Scientist: The target is a putative PIN-family toxin from a toxin-antitoxin system, and the binder is a 74-residue minibinder.

Target: MRLVIDTNLIFSLLLRKNKKLLDILFSEKVELYTPPHLFWELFKHKDRLLKFTNLEENELLDLLLAIFEHIEVISYRRIPKDYREMWFKKLEKCDPADFPFVLTTLVIEGKLWTGDLKLKKCLEENGIEVVITTEELLENLKFYDEHENAYMD

Starting design: MSKKEELKKAKKKRKEQFKALFEAFEDFYEDKGIDSFSFFGDDDDGDKLEEFLDLMLDIFDALNKEIKEIKRRN

The two are predicted to dock like this:
């Protein structure tokens, strides 16, 4: 299953508030992707992340890099500029900060892994049904974990 | 070179690249006054930054794949 992960899920992983997220991160049944904008979002929130996690900068960096071993970054070269501009205009009523994650999801023909119900509703109003919540995702992985042969597929 | 030494070298390269990415963002933010949305094609500086970022992230992604491949071989 191809998933796009957002900034809030990275933040939750760093805070270790939900151990189920680690199960998804390490699952061989998922392929995790993110746009380069995730790194910009992490840069903007670095000081906040350090304060909230009570980590030193070097510790935060090590944790982020461990998480990114499981995540593939989708290069801007895979997304033509006119295609990006077209979708940006079509989704102008939705939060523009979410646009790179939505665009990446559409390009890889995957699901956007988020708990943002406002975004889910906005996308549905535009005929786009790509959001999968953590709860829905855990139900899918629970089925695969109960079937060892499905793990091998 | 041992698998352990190969992994250590690859992880060091990746960490250096991640630090370089943050330094590049800070340079553009402080020196150019560019915020995140102007990065993506509003002017010539935005176009150059987009191309630079794209190349750096391709290198970062390749290093992650190298690390995964080293781990898989054993």
């Amino acid at each position: 299953m191809r998933l796009v992960i957002d900034t809030n899920l990275i933040f939750s992983l760093l805070l270790r508030k939900n151990k189920k997220l680690l199960d998804i991160l390490f699952s061989e049944k998922v392929e995790l992707y993110t746009p380069p904008h995730l790194f910009w979002e992490l840069f903007k929130h670095k000081d906040r992340l350090l304060k909230f996690t009570n980590l030193e900068e070097n510790e935060l960096l090590d944790l982020l890099l461990a998480i990114f071993e499981h995540i593939e970054v989708i290069s801007y070269r895979r997304i033509p500029k006119d295609y990006r501009e077209m979708w940006f205009k079509k989704l102008e009523k939705c939060d523009p900060a979410d646009f790179p994650f939505v665009l990446t999801t559409l390009v890889i023909e995957g699901k956007l892994w988020t708990g943002d119900l406002k975004l889910k509703k906005c996308l549905e109003e535009n005929g786009i049904e790509v959001v999968i919540t953590t709860e829905e995702l855990l139900e899918n992985l629970k089925f695969y974990d109960e079937h060892e042969n499905a793990y091998m597929d | 070179m041992s698998k352990k030494e190969e992994l250590k070298k690859a992880k060091k390269k990746r960490k250096e690249q991640f630090k370089a990415l943050f330094e590049a963002f800070e340079d553009f933010y402080e020196d150019k006054g560019i915020d995140s949305f102007s990065f993506f094609g509003d002017d010539d500086d935005g176009d150059k930054l987009e191309e630079f970022l794209d190349l750096m992230l391709d290198i970062f992604d390749a290093l992650n794949k190298e690390i995964k491949e080293i781990k898989r071989r054993n």

How does it sit?

Colleague: These structures and binding effects all come from computation, with nothing measured. The binder's first helix lays Phe18, Phe22 and Phe25 along a largely hydrophobic target surface that includes Phe39, Trp40, Phe43 and Leu61. A loop leads to the second helix, whose acidic residues meet target Arg77, Lys81 and Arg84.

Scientist: What does K71R do to that baseline?

Colleague: Binder Lys71 forms a salt bridge with target Glu69. Predicted affinity is essentially unchanged. Arginine makes the same bridge, so either positive side chain seems to serve. The baseline stays.

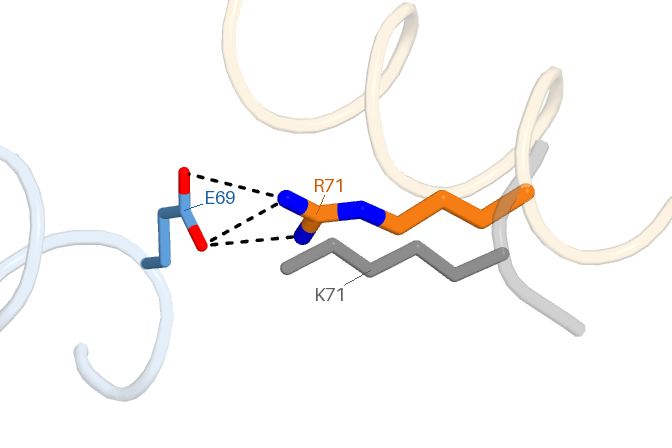
K71R beside target Glu69, with the old side chain gray, the new one orange and target residues blue. Dashes in these pictures mark polar contacts in a single prediction; the text counts only contacts that most of the models share.

Scientist: And E50L, D54K, D58G and K71R together?

Colleague: Binder Glu50 pairs with target Arg84, Asp54 and Asp58 with Arg77, and Lys71 with Glu69. The modelled interface deteriorates, and no reliable pose emerges. Removing acids and adding lysine beside a positive patch may be responsible.

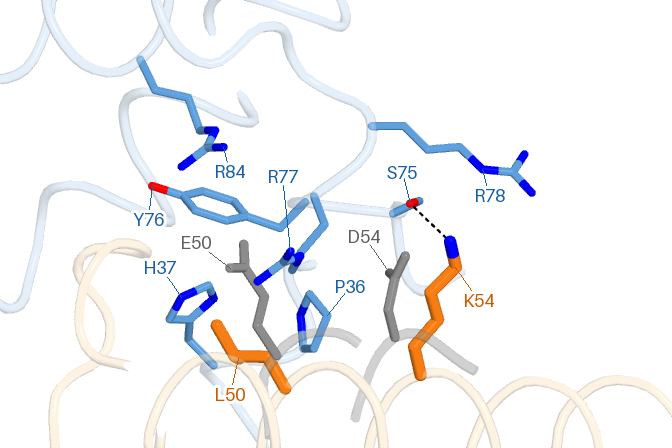
D54K and E50L near target Ser75, Tyr76, Arg77 and Arg84.

Scientist: What about K15R?

Colleague: Binder Lys15 lies against target Leu61 and Leu65 and pairs with Asp62. Predicted affinity increases, making this the baseline. Arginine keeps the bridge and rests on target Asn58, Leu61 and Asp62, where its broad, flat tip probably fits better.

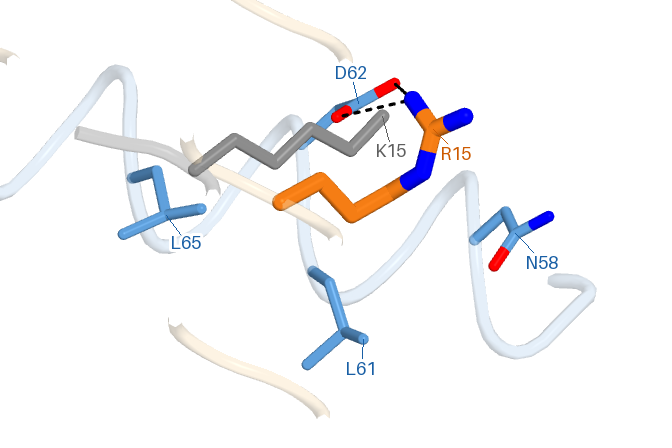
K15R with target Asn58, Leu61, Asp62 and Leu65.

Scientist: How does F18A with L49K fare?

Colleague: Binder Phe18 covers target Phe39, Leu61 and Leu65, while Leu49 grazes Trp40. The modelled interface deteriorates. Lys49 contacts that tryptophan, but Ala18 reaches only Leu65, probably leaving a hydrophobic gap.

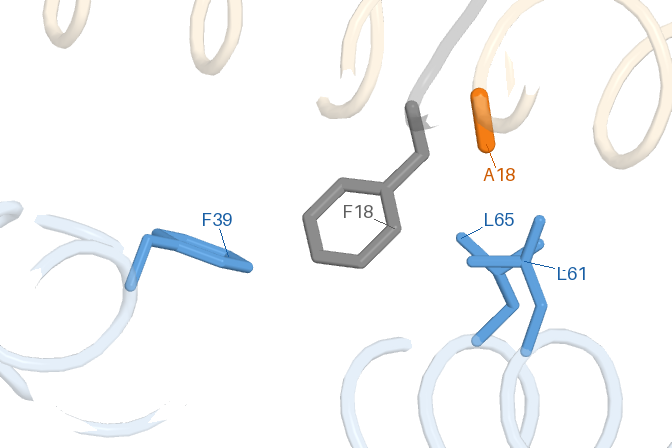
F18A with target Phe39, Leu61 and Leu65.

Scientist: And F18L with E50L?

Colleague: Besides those Phe18 contacts, binder Glu50 touches target Arg77 and bridges to Arg84. Predicted affinity increases, and both mutations carry forward. Leu18 keeps the phenylalanine's partners, while Leu50 lies against target Tyr76 and Arg77. That nonpolar packing may outweigh the lost bridge, though either mutation could drive the gain.

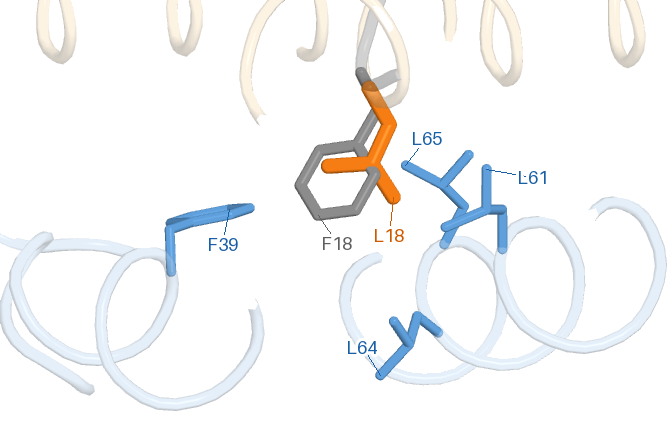
F18L among target Phe39, Leu61, Leu64 and Leu65.

Scientist: What happens with E26Q?

Colleague: Binder Glu26 rests on target Phe43. The modelled interface holds steady, so the baseline stays. Glutamine rests there too, suggesting the charge matters little.

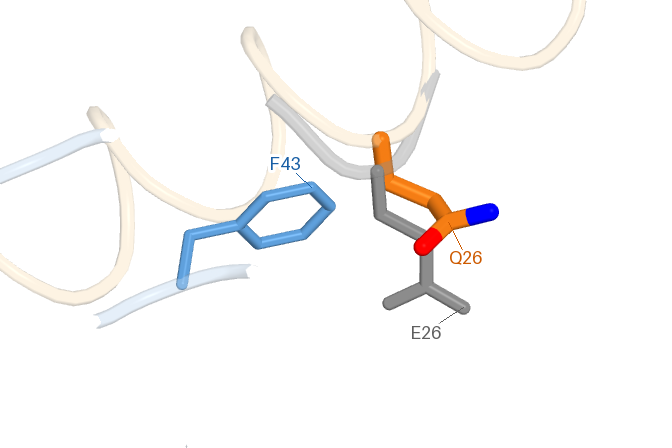
E26Q beside target Phe43.

Scientist: Take L18Q, F22L, F25L and F39I.

Colleague: Binder Leu18, Phe22 and Phe25 together cover target Phe39, Trp40, Leu42, Phe43, Lys46 and Leu61; the binder's own Phe39 has no stable partner. Predicted affinity decreases sharply, without a dependable pose. Adding a polar group while removing rings probably undermines the hydrophobic core.

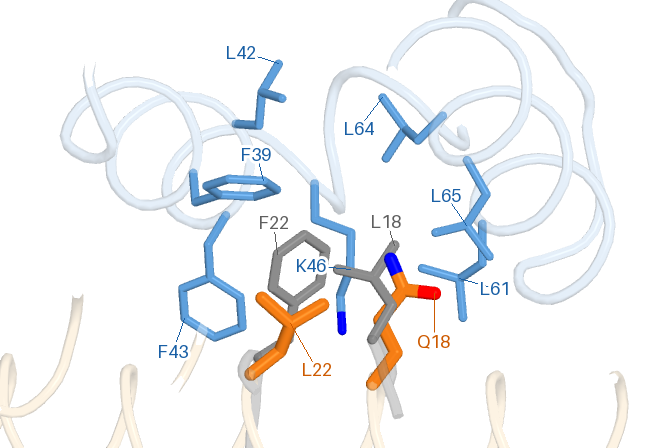
F22L and L18Q near target Phe39, Phe43 and Leu61.

Scientist: What of E51D with L53F?

Colleague: Binder Glu51 touches target Arg77, and Leu53 touches Pro36. Predicted affinity barely moves, and neither is kept. Asp51 bridges to that arginine as binder Asp54 stops doing so, perhaps an even trade. Phe53 finds no new partner.

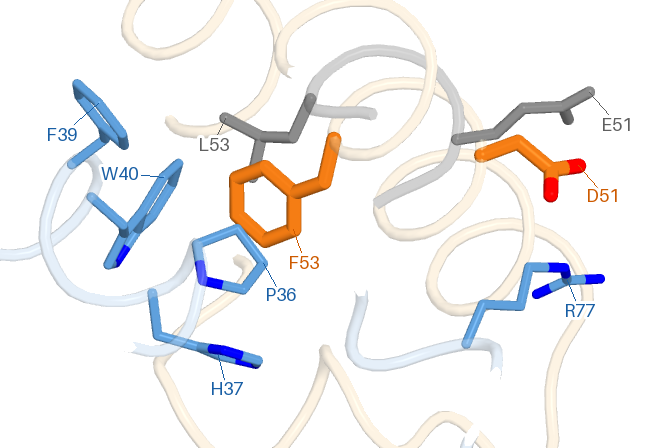
L53F and E51D near target Pro36 and Arg77.

Scientist: And F22D, F25Y, I34V and F37Y?

Colleague: Binder Phe22 and Phe25 flank target Phe43. In the binder's loop, Ile34 skims target Trp40 and Phe37 has no consistent contact. The modelled interface deteriorates greatly, and the pose shifts. Tyr37 reaches target Pro96 and Ala97, but Asp22 hardly meets Phe43 and Tyr25 retains only Trp40. A charge is probably unwelcome on this greasy surface.

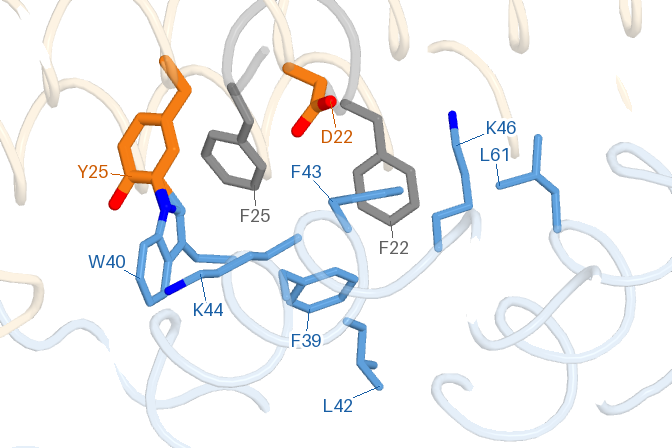
F22D and F25Y near target Phe39, Trp40 and Phe43.

Scientist: How about Y29K, E51D, I59K and K71R?

Colleague: Binder Tyr29 lies on target Trp40 and Phe43, Glu51 touches Arg77, Lys71 brushes Glu69, and Ile59 has no regular partner. The modelled interface improves, and all join the baseline. Asp51 and Arg71 bridge to target Arg77 and Glu69, while binder Asp54 loses its bridge. Lys29 only skims the rings, and Lys59 stays free. The new bridges may help, but earlier variants with E51D or K71R were neutral, so the credit is uncertain.

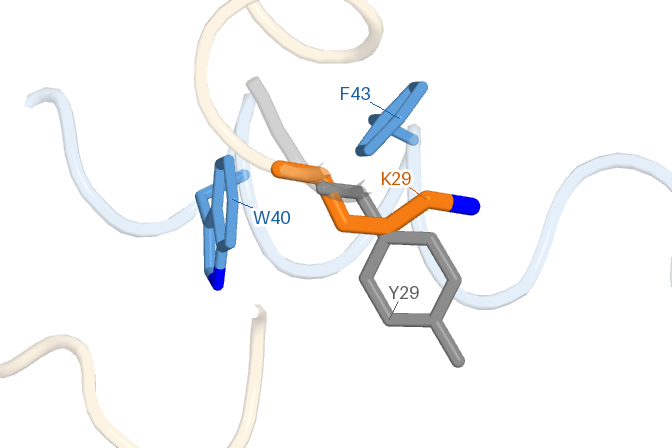
Y29K beside target Trp40 and Phe43.

Scientist: What does L53A with D54E do?

Colleague: Binder Leu53 contacts target Pro36, and Asp54 hydrogen-bonds to Ser75. Predicted affinity decreases. Ala53 loses the proline, while Glu54 reaches it and adds hydrogen bonds to the backbone of target Tyr76 and Arg77. These contacts don't readily explain the decline.

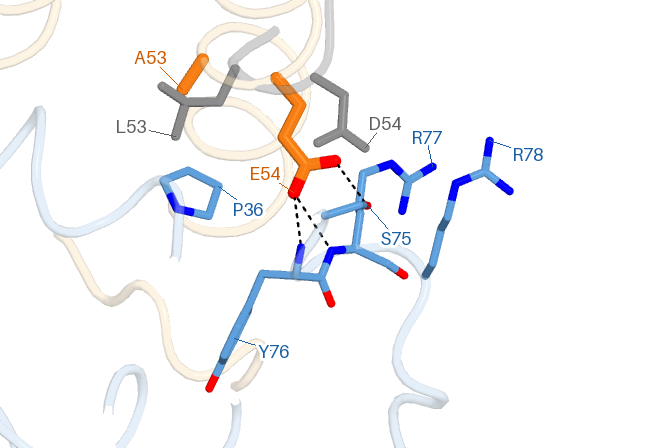
D54E and L53A near target Pro36, Ser75, Tyr76 and Arg77.

Scientist: And F25A with D54E?

Colleague: Binder Phe25 spans target Phe39, Trp40 and Phe43, and Asp54 again holds Ser75. There is a large decrease in predicted affinity. Glu54 makes the same backbone bonds, but Ala25 no longer reaches target Phe39. The missing ring is the likelier cause.

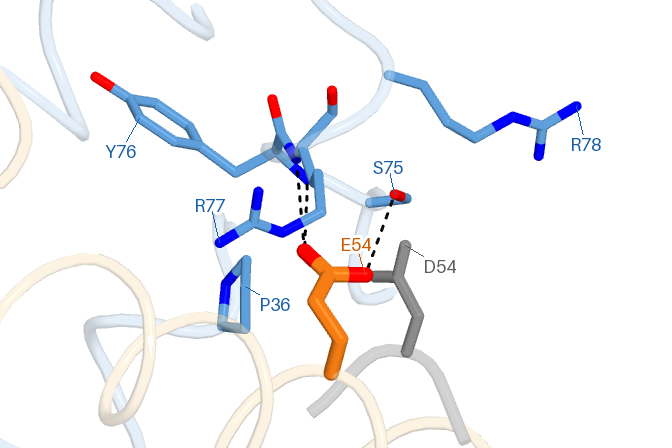
D54E with target Pro36, Ser75, Tyr76 and Arg77.

Scientist: Consider F22P, F25Y, I34L and F40W.

Colleague: Binder Phe22 and Phe25 sit in the hydrophobic core, Ile34 touches target Trp40 and Lys44, and binder Phe40 meets target Phe88 and Phe99. The modelled interface deteriorates severely. The new tryptophan spreads toward target His37 and Pro96, but Leu34 loses contact, Pro22 keeps only target Phe43, and Tyr25 only target Trp40. Proline may also distort the helix.

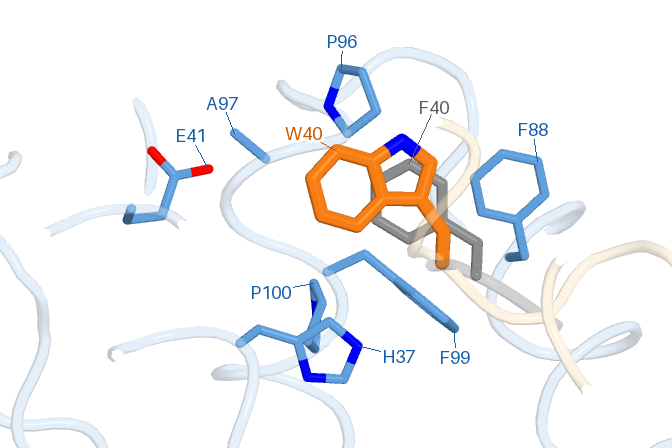
F40W near target His37, Phe88, Pro96 and Phe99.

Scientist: What about L53A with F60I?

Colleague: Binder Leu53 sits on target Pro36, and Phe60 on Leu65. Predicted affinity increases, giving a new baseline. Ala53 just grazes the proline and Ile60 keeps the leucine, while binder Phe22 gains target Phe39 and binder Leu57 gains Pro36. Smaller side chains may let the helices settle, though L53A fared differently alongside D54E.

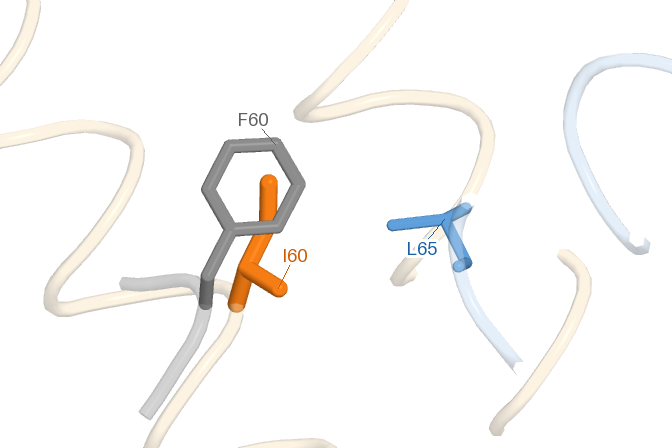
F60I beside target Leu65.

Scientist: And D54E alone?

Colleague: Binder Asp54 rests on target Ser75 and hydrogen-bonds to it. Predicted affinity stays level, so aspartate remains. Glutamate adds the backbone bonds again, but binder Phe22 loses target Phe39 and binder Leu57 loses Val73, possibly cancelling the benefit. This further implicates F25A in the earlier large drop.

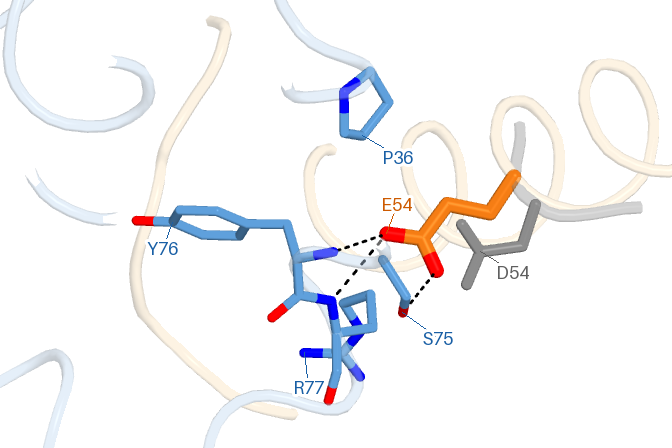
D54E against target Pro36, Ser75, Tyr76 and Arg77.

Scientist: How do R14N, L18S, F22M and D42S fare?

Colleague: Binder Arg14 bridges to target Glu69, Leu18 and Phe22 fill the core, and Asp42 sits near the like-charged target Glu85. Predicted affinity decreases steeply, and no pose is trustworthy. Losing the bridge and core packing probably outweighs any relief from repulsion.

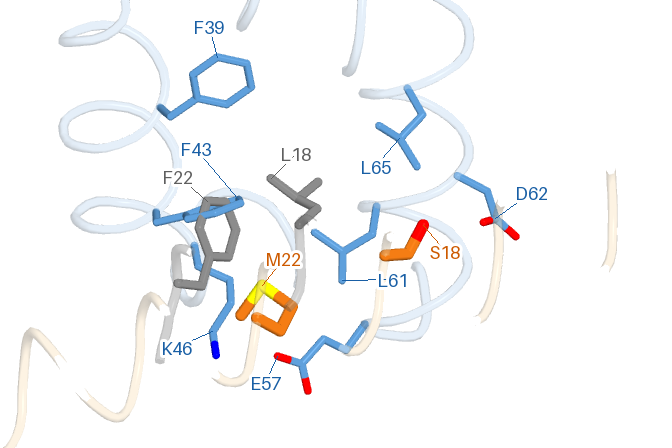
F22M and L18S near target Phe39, Phe43, Leu61 and Leu65.

Scientist: Which design is best overall?

Colleague: The baseline carrying K15R, F18L, Y29K, E50L, E51D, L53A, I59K, F60I and K71R. Its modelled interface is confident and much improved over the start.

Final design: MSKKEELKKAKKKRREQLKALFEAFEDFKEDKGIDSFSFFGDDDDGDKLLDFADLMLDKIDALNKEIKEIRRRN

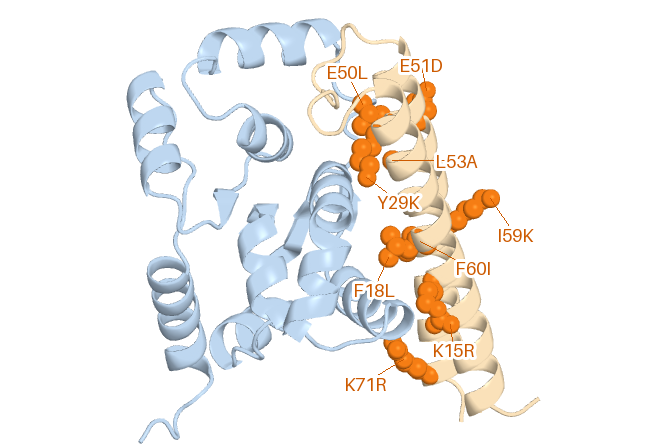
The final complex, with the target pale blue, the binder pale orange and changed side chains as orange spheres.

Scientist: So what does this target want?

Colleague: The predictions favor a hydrophobic stripe over target Phe39, Trp40, Phe43, Leu61 and Leu65, with leucine at binder position 18 and phenylalanines at 22 and 25. Nonpolar binder residues at 50, 57 and 60 extend the packing. At the edges, they favor binder arginines at 14 and 71 for target Glu69 and at 15 for Asp62, with acids at 51 and 54 facing target Arg77 and Ser75. Avoid small, polar or helix-breaking residues in the stripe, and positive charge at binder position 54, remembering that those warnings come from grouped mutations.